Designing a nanobody against a clostridial poly(A) polymerase

The target is a poly(A) polymerase from Clostridia, or possibly one domain of it. The site spans a stretch of strand, the helices beside it and nearby loops, offering a mix of polar and hydrophobic groups.

Target sequence: MKLKKDANLPDFLRTVAQCKDDVYFKTTQGDVLNLKSELSKYIFLAAAASPMDSFLPLGYIECTGKEDEELLNEYICQM

Starting nanobody: QVQLVESGGGLAKPGGSLRLSCVATGTDDDIEVAGWYRQAPGKDRELVAEINKDGQTYYADSVKGRFTISRDDAKNAVYLQMSDLKSEDTAVYYCNIILSYDDDNRRRFFAYWGQGTRVTVSS

Every structure and outcome described here comes from computational prediction, and none from experiment. Numbering runs sequentially along each chain rather than by an antibody scheme. Each variant is made from, and compared with, the best design so far, called the baseline. Substitutions are always in the binder.

What happens with F110Q, in CDR3, where the phenylalanine rests against the target's Gly30? The predicted effect is positive, and this variant becomes the baseline. Gln110 hydrogen-bonds to the backbone of Gly30. Glycine has no side chain to pack against, so a polar partner for its backbone probably suits it better.

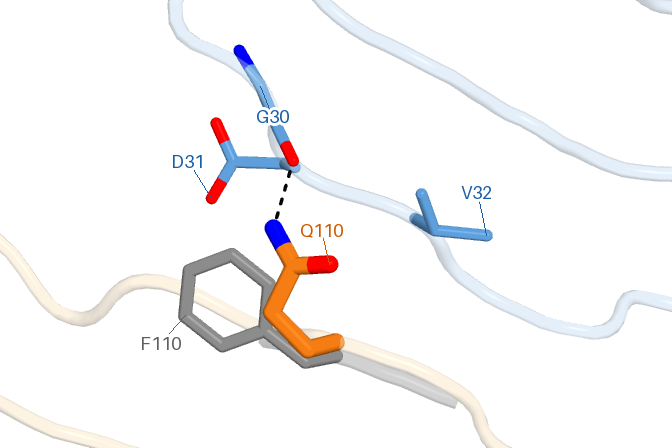
F110Q near Gly30, Asp31 and Val32, with the old side chain gray, the new one orange and target residues blue. These views use one predicted model apiece and draw its polar contacts as dashes; only those that persist from model to model count as bonds in the text.

How about I51G with R106L? Ile51 in CDR2 only grazes the target's Leu39, while Arg106 in CDR3 hydrogen-bonds to its Gln29 and forms a salt bridge with its Asp31. Predicted binding is weaker, so the baseline stays. Gly51 still grazes Leu39, Leu106 finds no lasting partner, and contacts elsewhere loosen. Either the lost arginine or a more flexible CDR2 could be responsible.

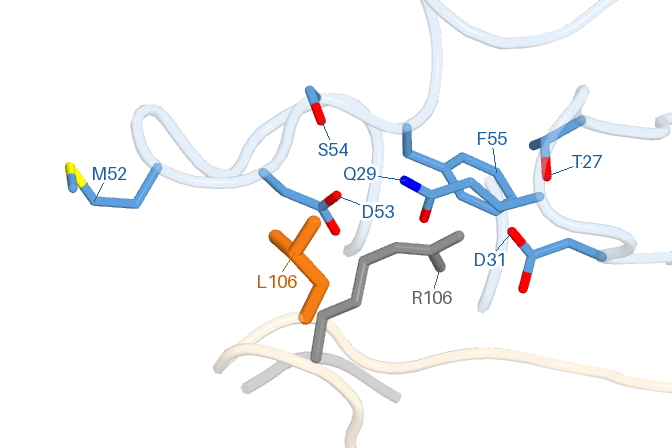
R106L near the target's Gln29, Asp31 and Phe55.

Suppose I98P and Q110R come together in CDR3, where Ile98 lies against the target's Leu33 and Gln110 bonds to its Gly30 backbone. What follows? Predicted affinity is far lower, no reliable complex emerges, and both are discarded. Proline may distort the base of the loop, though its effect cannot be separated from the arginine's.

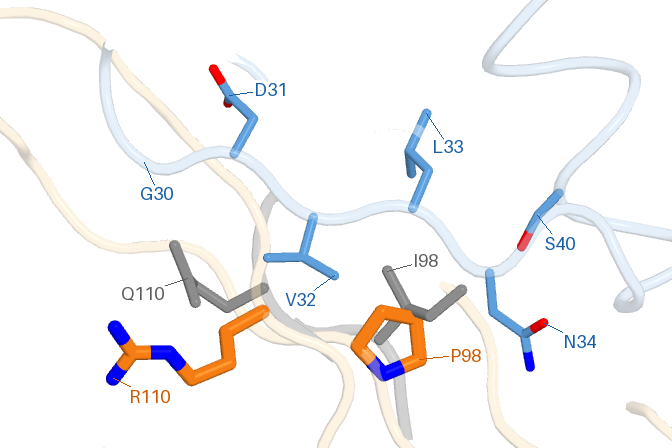
I98P and Q110R on the baseline pose, near the target's Gly30 and Leu33.

What of R107T with R108S? The binder's Arg107 just brushes the target's Asp31, whereas Arg108 leans on the target's Gln29 and bonds to its backbone. The predicted effect is strongly negative, and the pair is dropped. The binder cannot be placed with confidence. Losing that bond, or positive charge near an aspartate, may contribute.

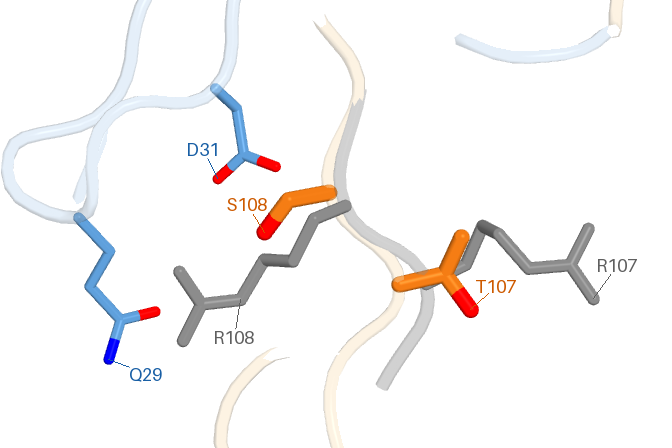
R107T and R108S on the baseline pose, beside the target's Gln29 and Asp31.

Tyr58 in CDR2 covers the target's Glu38 and Leu39, so what does Y58M do? It makes predicted binding much weaker and is not kept. No dependable pose remains, which suggests that a flexible methionine cannot replace a broad, flat ring against this helix.

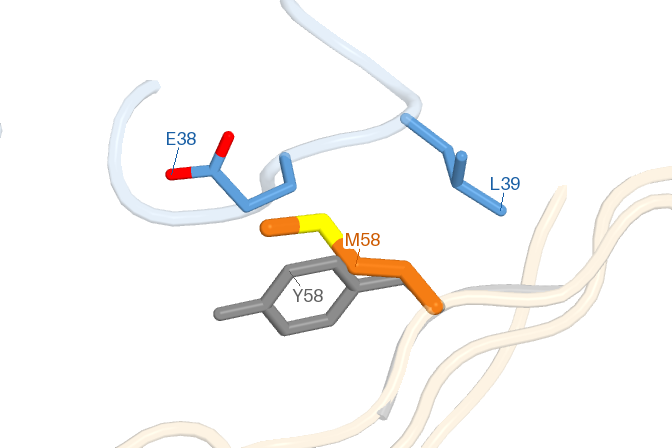
Y58M on the baseline pose, beside the target's Glu38 and Leu39.

And F109L? The binder's Phe109 uses its backbone to hydrogen-bond with the target's Asp31 and Val32, and also packs against the target's Leu33 and Ile43. Predicted affinity is much lower, and phenylalanine stays. The variant has no convincing placement. Leucine has the same backbone groups, so the likely loss is the ring's packing.

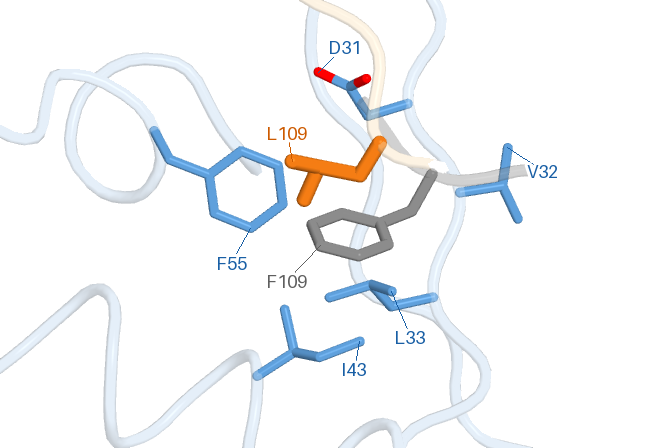
F109L among the target's Asp31, Val32, Leu33, Ile43 and Phe55.

What does A111K bring, where the small CDR3 alanine sits on the target's Val32? A large negative effect is predicted, and the baseline stands. The binder's position becomes uncertain, perhaps because a long, charged side chain is hard to accommodate beside that valine.

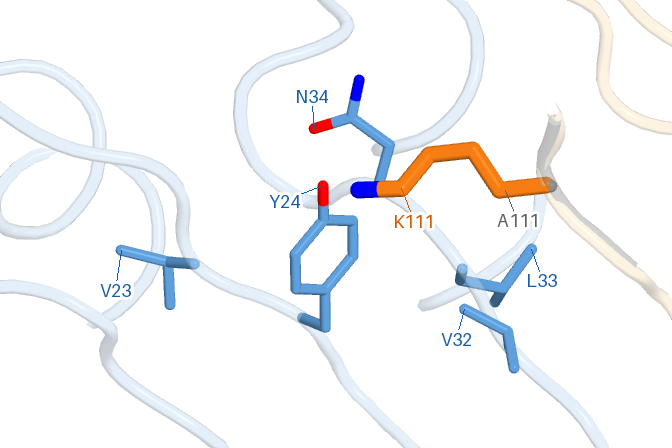
A111K on the baseline pose, near the target's Tyr24, Val32 and Asn34.

What if I98Q puts an amide where isoleucine touches the target's Leu33? Predicted binding is much stronger, and the substitution joins F110Q in the baseline. Gln98 packs against the target's Asn34 and hydrogen-bonds to that residue's backbone and to the target's Ser37 and Ser40. The amide apparently satisfies polar groups that a hydrocarbon side chain cannot.

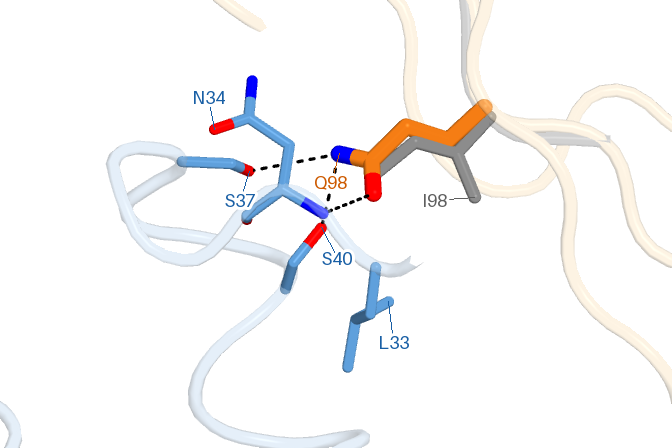
I98Q among the target's Leu33, Asn34, Ser37 and Ser40.

How does I51M fare, given that Ile51 only skims the target's Leu39? Predicted affinity is essentially unchanged, so isoleucine remains. Met51 is just as peripheral, which probably explains the result. The binder's Glu50 gains a bond to the Leu39 backbone, without evident benefit.

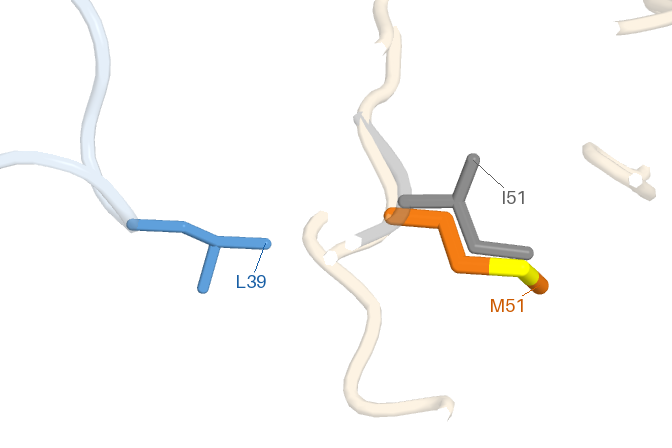
I51M beside the target's Leu39.

What comes of Q98F, which sets a ring in place of the glutamine bonded to the target's Asn34, Ser37 and Ser40? The predicted effect is sharply negative, and glutamine is retained. The binder adopts a different pose, with Phe98 against the target's Leu33 and Ile43. This packing seems a poor exchange for the hydrogen bonds.

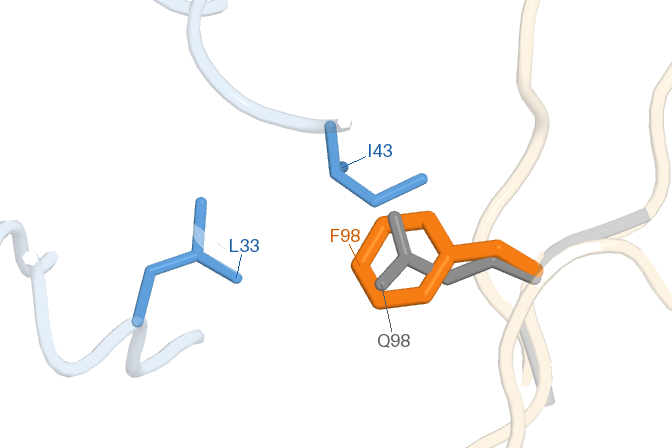
Q98F near the target's Leu33 and Ile43, with the baseline binder laid onto the variant's pose.

Thr57 in CDR2 hardly reaches the target's Leu39, so what should T57S do? Predicted binding stays about level, and the substitution is not adopted. Ser57 makes no persistent contact, while the binder's Glu50 again bonds to the Leu39 backbone. The threonine's methyl group appears to matter little.

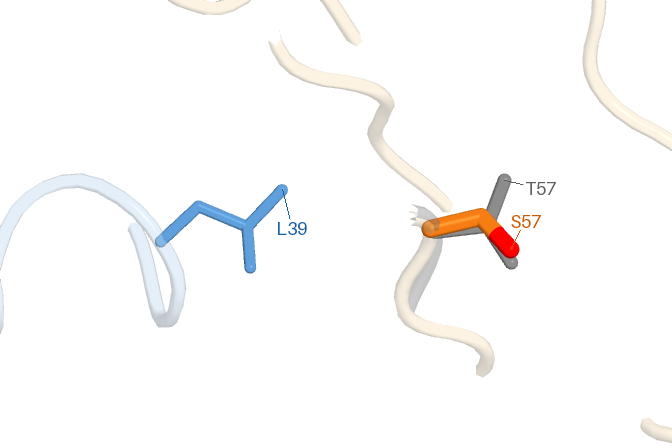
T57S near the target's Leu39.

What about N96S, shortening a CDR3 side chain that hydrogen-bonds to the target's Asn34? The predicted effect is neutral, and the baseline holds. Ser96 scarcely reaches Asn34. Meanwhile the binder's Gln98 gives up its serine bonds and Asn34 packing to engage the target's Val32 backbone and Leu33, and Glu50 bonds to the target's Leu39 backbone. These adjustments may offset the loss.

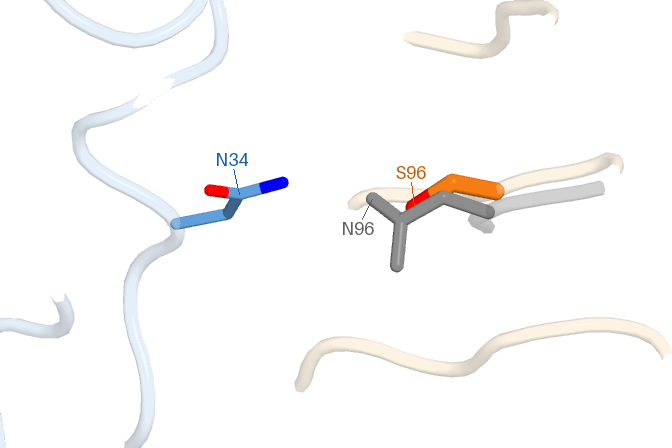
N96S beside the target's Asn34.

Val33 in CDR1 touches the target's Leu39, and the binder's Tyr58 covers both that leucine and Glu38. How do V33F and Y58R act together? Predicted affinity ends up far lower, with no trustworthy pose, and neither is kept. Crowding from phenylalanine and loss of the tyrosine ring are both plausible causes.

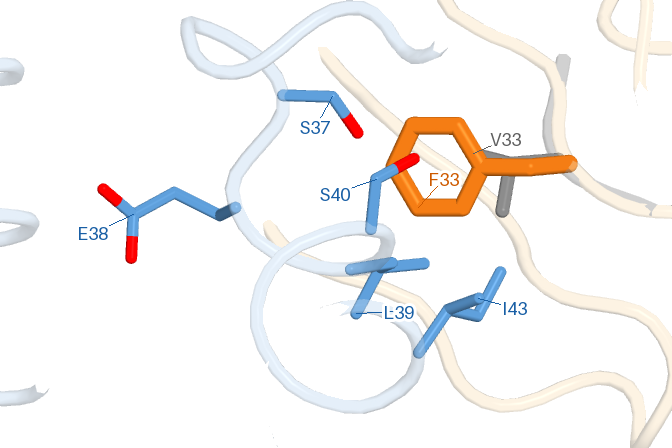
V33F on the baseline pose, near the target's Glu38, Leu39 and Ile43.

What happens when R106Q accompanies F109W? Arg106 engages the target's Gln29 and Asp31, and Phe109 bonds along the target's strand while touching its Leu33, Ile43 and Phe55. Predicted binding is about the same, so the baseline is unchanged. Gln106 has no stable contact, but Trp109 preserves the phenylalanine's interactions and adds packing against Asp31. The binder's Gln98 shifts toward the target's Val32 again, and Arg108 gains a bond to Gln29. A larger ring seems acceptable, although opposing effects could be cancelling.

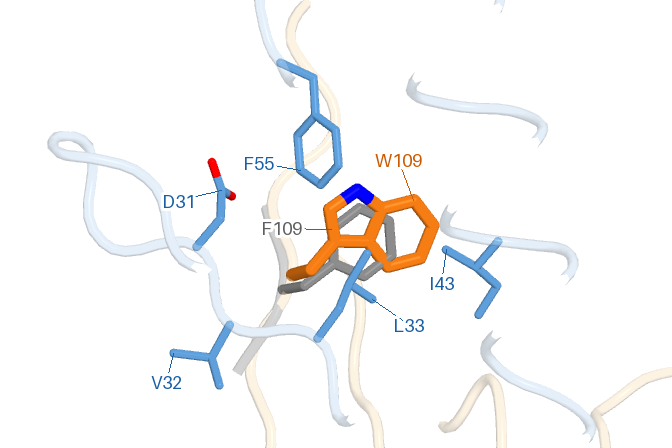
F109W among the target's Asp31, Val32, Leu33, Ile43 and Phe55.

And E32D with A111N, where Glu32 in CDR1 lies against the target's Ile43 and Ala111 against its Val32? Predicted affinity is higher, and both enter the baseline. Each new residue keeps its predecessor's partner. The binder's Gln98 trades its serine bonds and Asn34 packing for the target's Val32 backbone and Leu33, and Phe109 gains packing on the target's Asp31. Similar shifts bring no gain in earlier variants, so the contacts do not readily explain this one, and neither substitution can be credited alone.

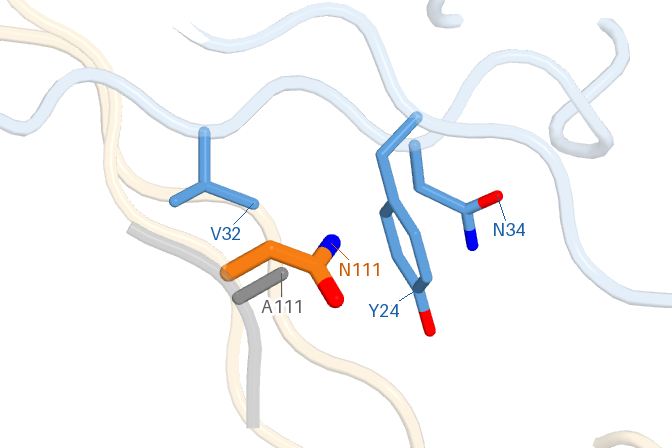
A111N near the target's Tyr24, Val32 and Asn34.

With the binder's Asn111 resting on the target's Val32, what does N111V change? Predicted binding hardly moves, and asparagine stays. Val111 touches the target's Leu33 and Asn34 as well as Val32. Taken with alanine and lysine, this suggests room for compact, uncharged side chains, polar or not.

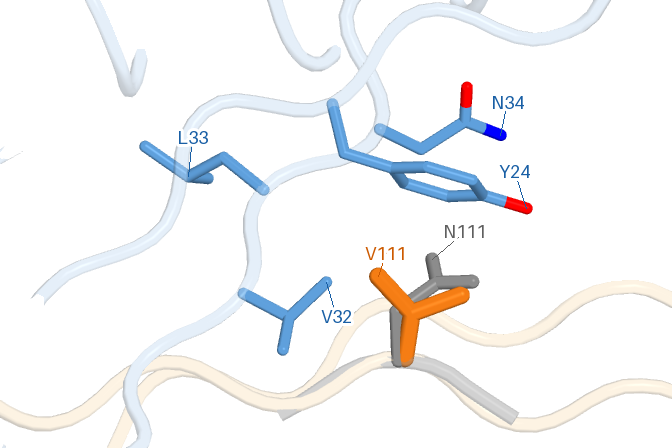
N111V near the target's Tyr24, Val32, Leu33 and Asn34.

How does F109L behave in this baseline, where Phe109 retains its backbone bonds and nestles against the target's Asp31, Ile43, Ala47 and Phe55? Once more predicted binding is far weaker, and leucine is rejected. No pose is well supported, presumably because the smaller, branched side chain fills this space poorly.

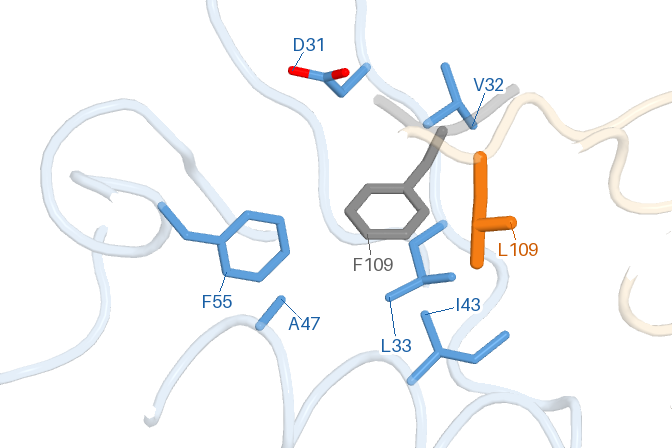
F109L on the baseline pose, near the target's Asp31, Ile43, Ala47 and Phe55.

What does Y58E do, placing an acid where tyrosine meets the target's Glu38 and Leu39? Its predicted effect is heavily negative, so tyrosine stays. The complex is no longer well defined. Repulsion from Glu38 may contribute, but neutral methionine also fares badly, which points to the missing ring.

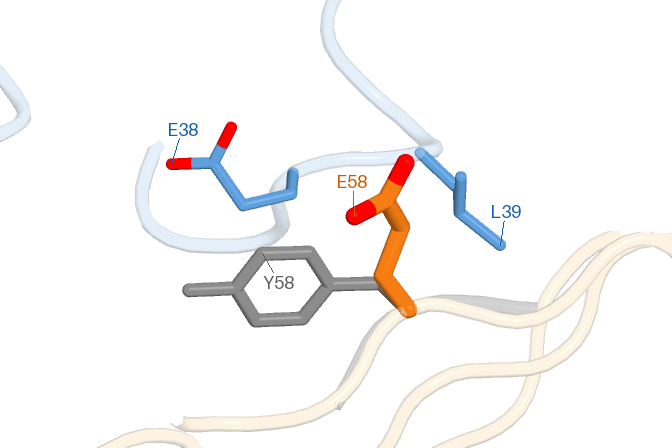
Y58E on the baseline pose, beside the target's Glu38 and Leu39.

What follows from F109S, which puts a small hydroxyl side chain where the ring contacts the target's Asp31, Ile43, Ala47 and Phe55? Predicted affinity is much lower, and the baseline is kept. The binder has no reliable placement. Serine probably leaves the hydrophobic patch uncovered, and the backbone bonds may depend on a ring to hold them in position.

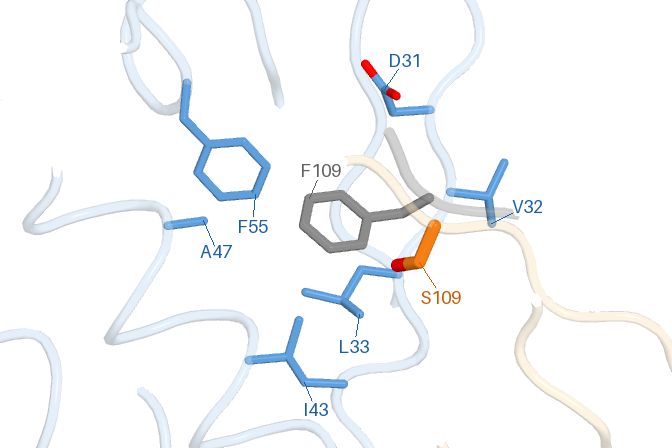
F109S on the baseline pose, near the target's Asp31, Ile43, Ala47 and Phe55.

The best design overall carries E32D, I98Q, F110Q and A111N. Its predicted binding is far stronger than the starting nanobody's, and its interface is modelled with confidence.

Final sequence: QVQLVESGGGLAKPGGSLRLSCVATGTDDDIDVAGWYRQAPGKDRELVAEINKDGQTYYADSVKGRFTISRDDAKNAVYLQMSDLKSEDTAVYYCNIQLSYDDDNRRRFQNYWGQGTRVTVSS

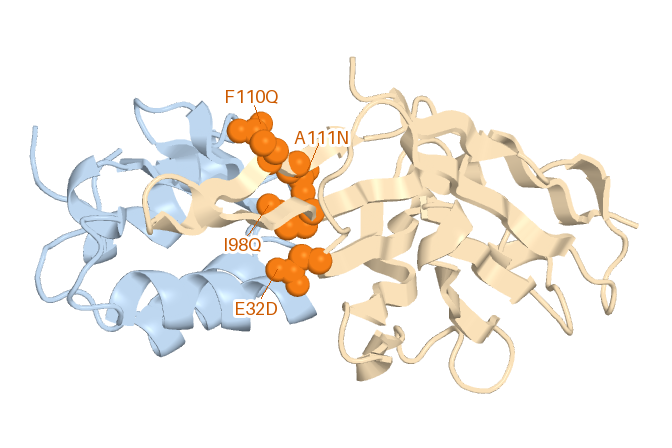
The whole final complex, with the target pale blue, the binder pale orange and side chains that differ from the start as orange spheres.

So what does this target want? The predictions favor a CDR3 that hydrogen-bonds along the target's backbone from Gln29 to Asn34, with glutamines at binder positions 98 and 110. They also favor aromatic rings at binder position 109, against the target's Ile43 and Phe55, and at position 58, over its Glu38 and Leu39. A compact, uncharged residue suits binder position 111, and Asn111 is favored together with Asp32. The binder's arginines near the target's Gln29 and Asp31 look worth keeping, though they change only in paired substitutions and Arg106 may be replaceable. Framework residues Tyr37, Arg45 and Trp113 add polar contacts whose importance is untested.

In the binder, the predictions argue against leucine or serine at 109, removing the ring at 58, phenylalanine at 98, lysine at 111, and losing Arg107 and Arg108 together.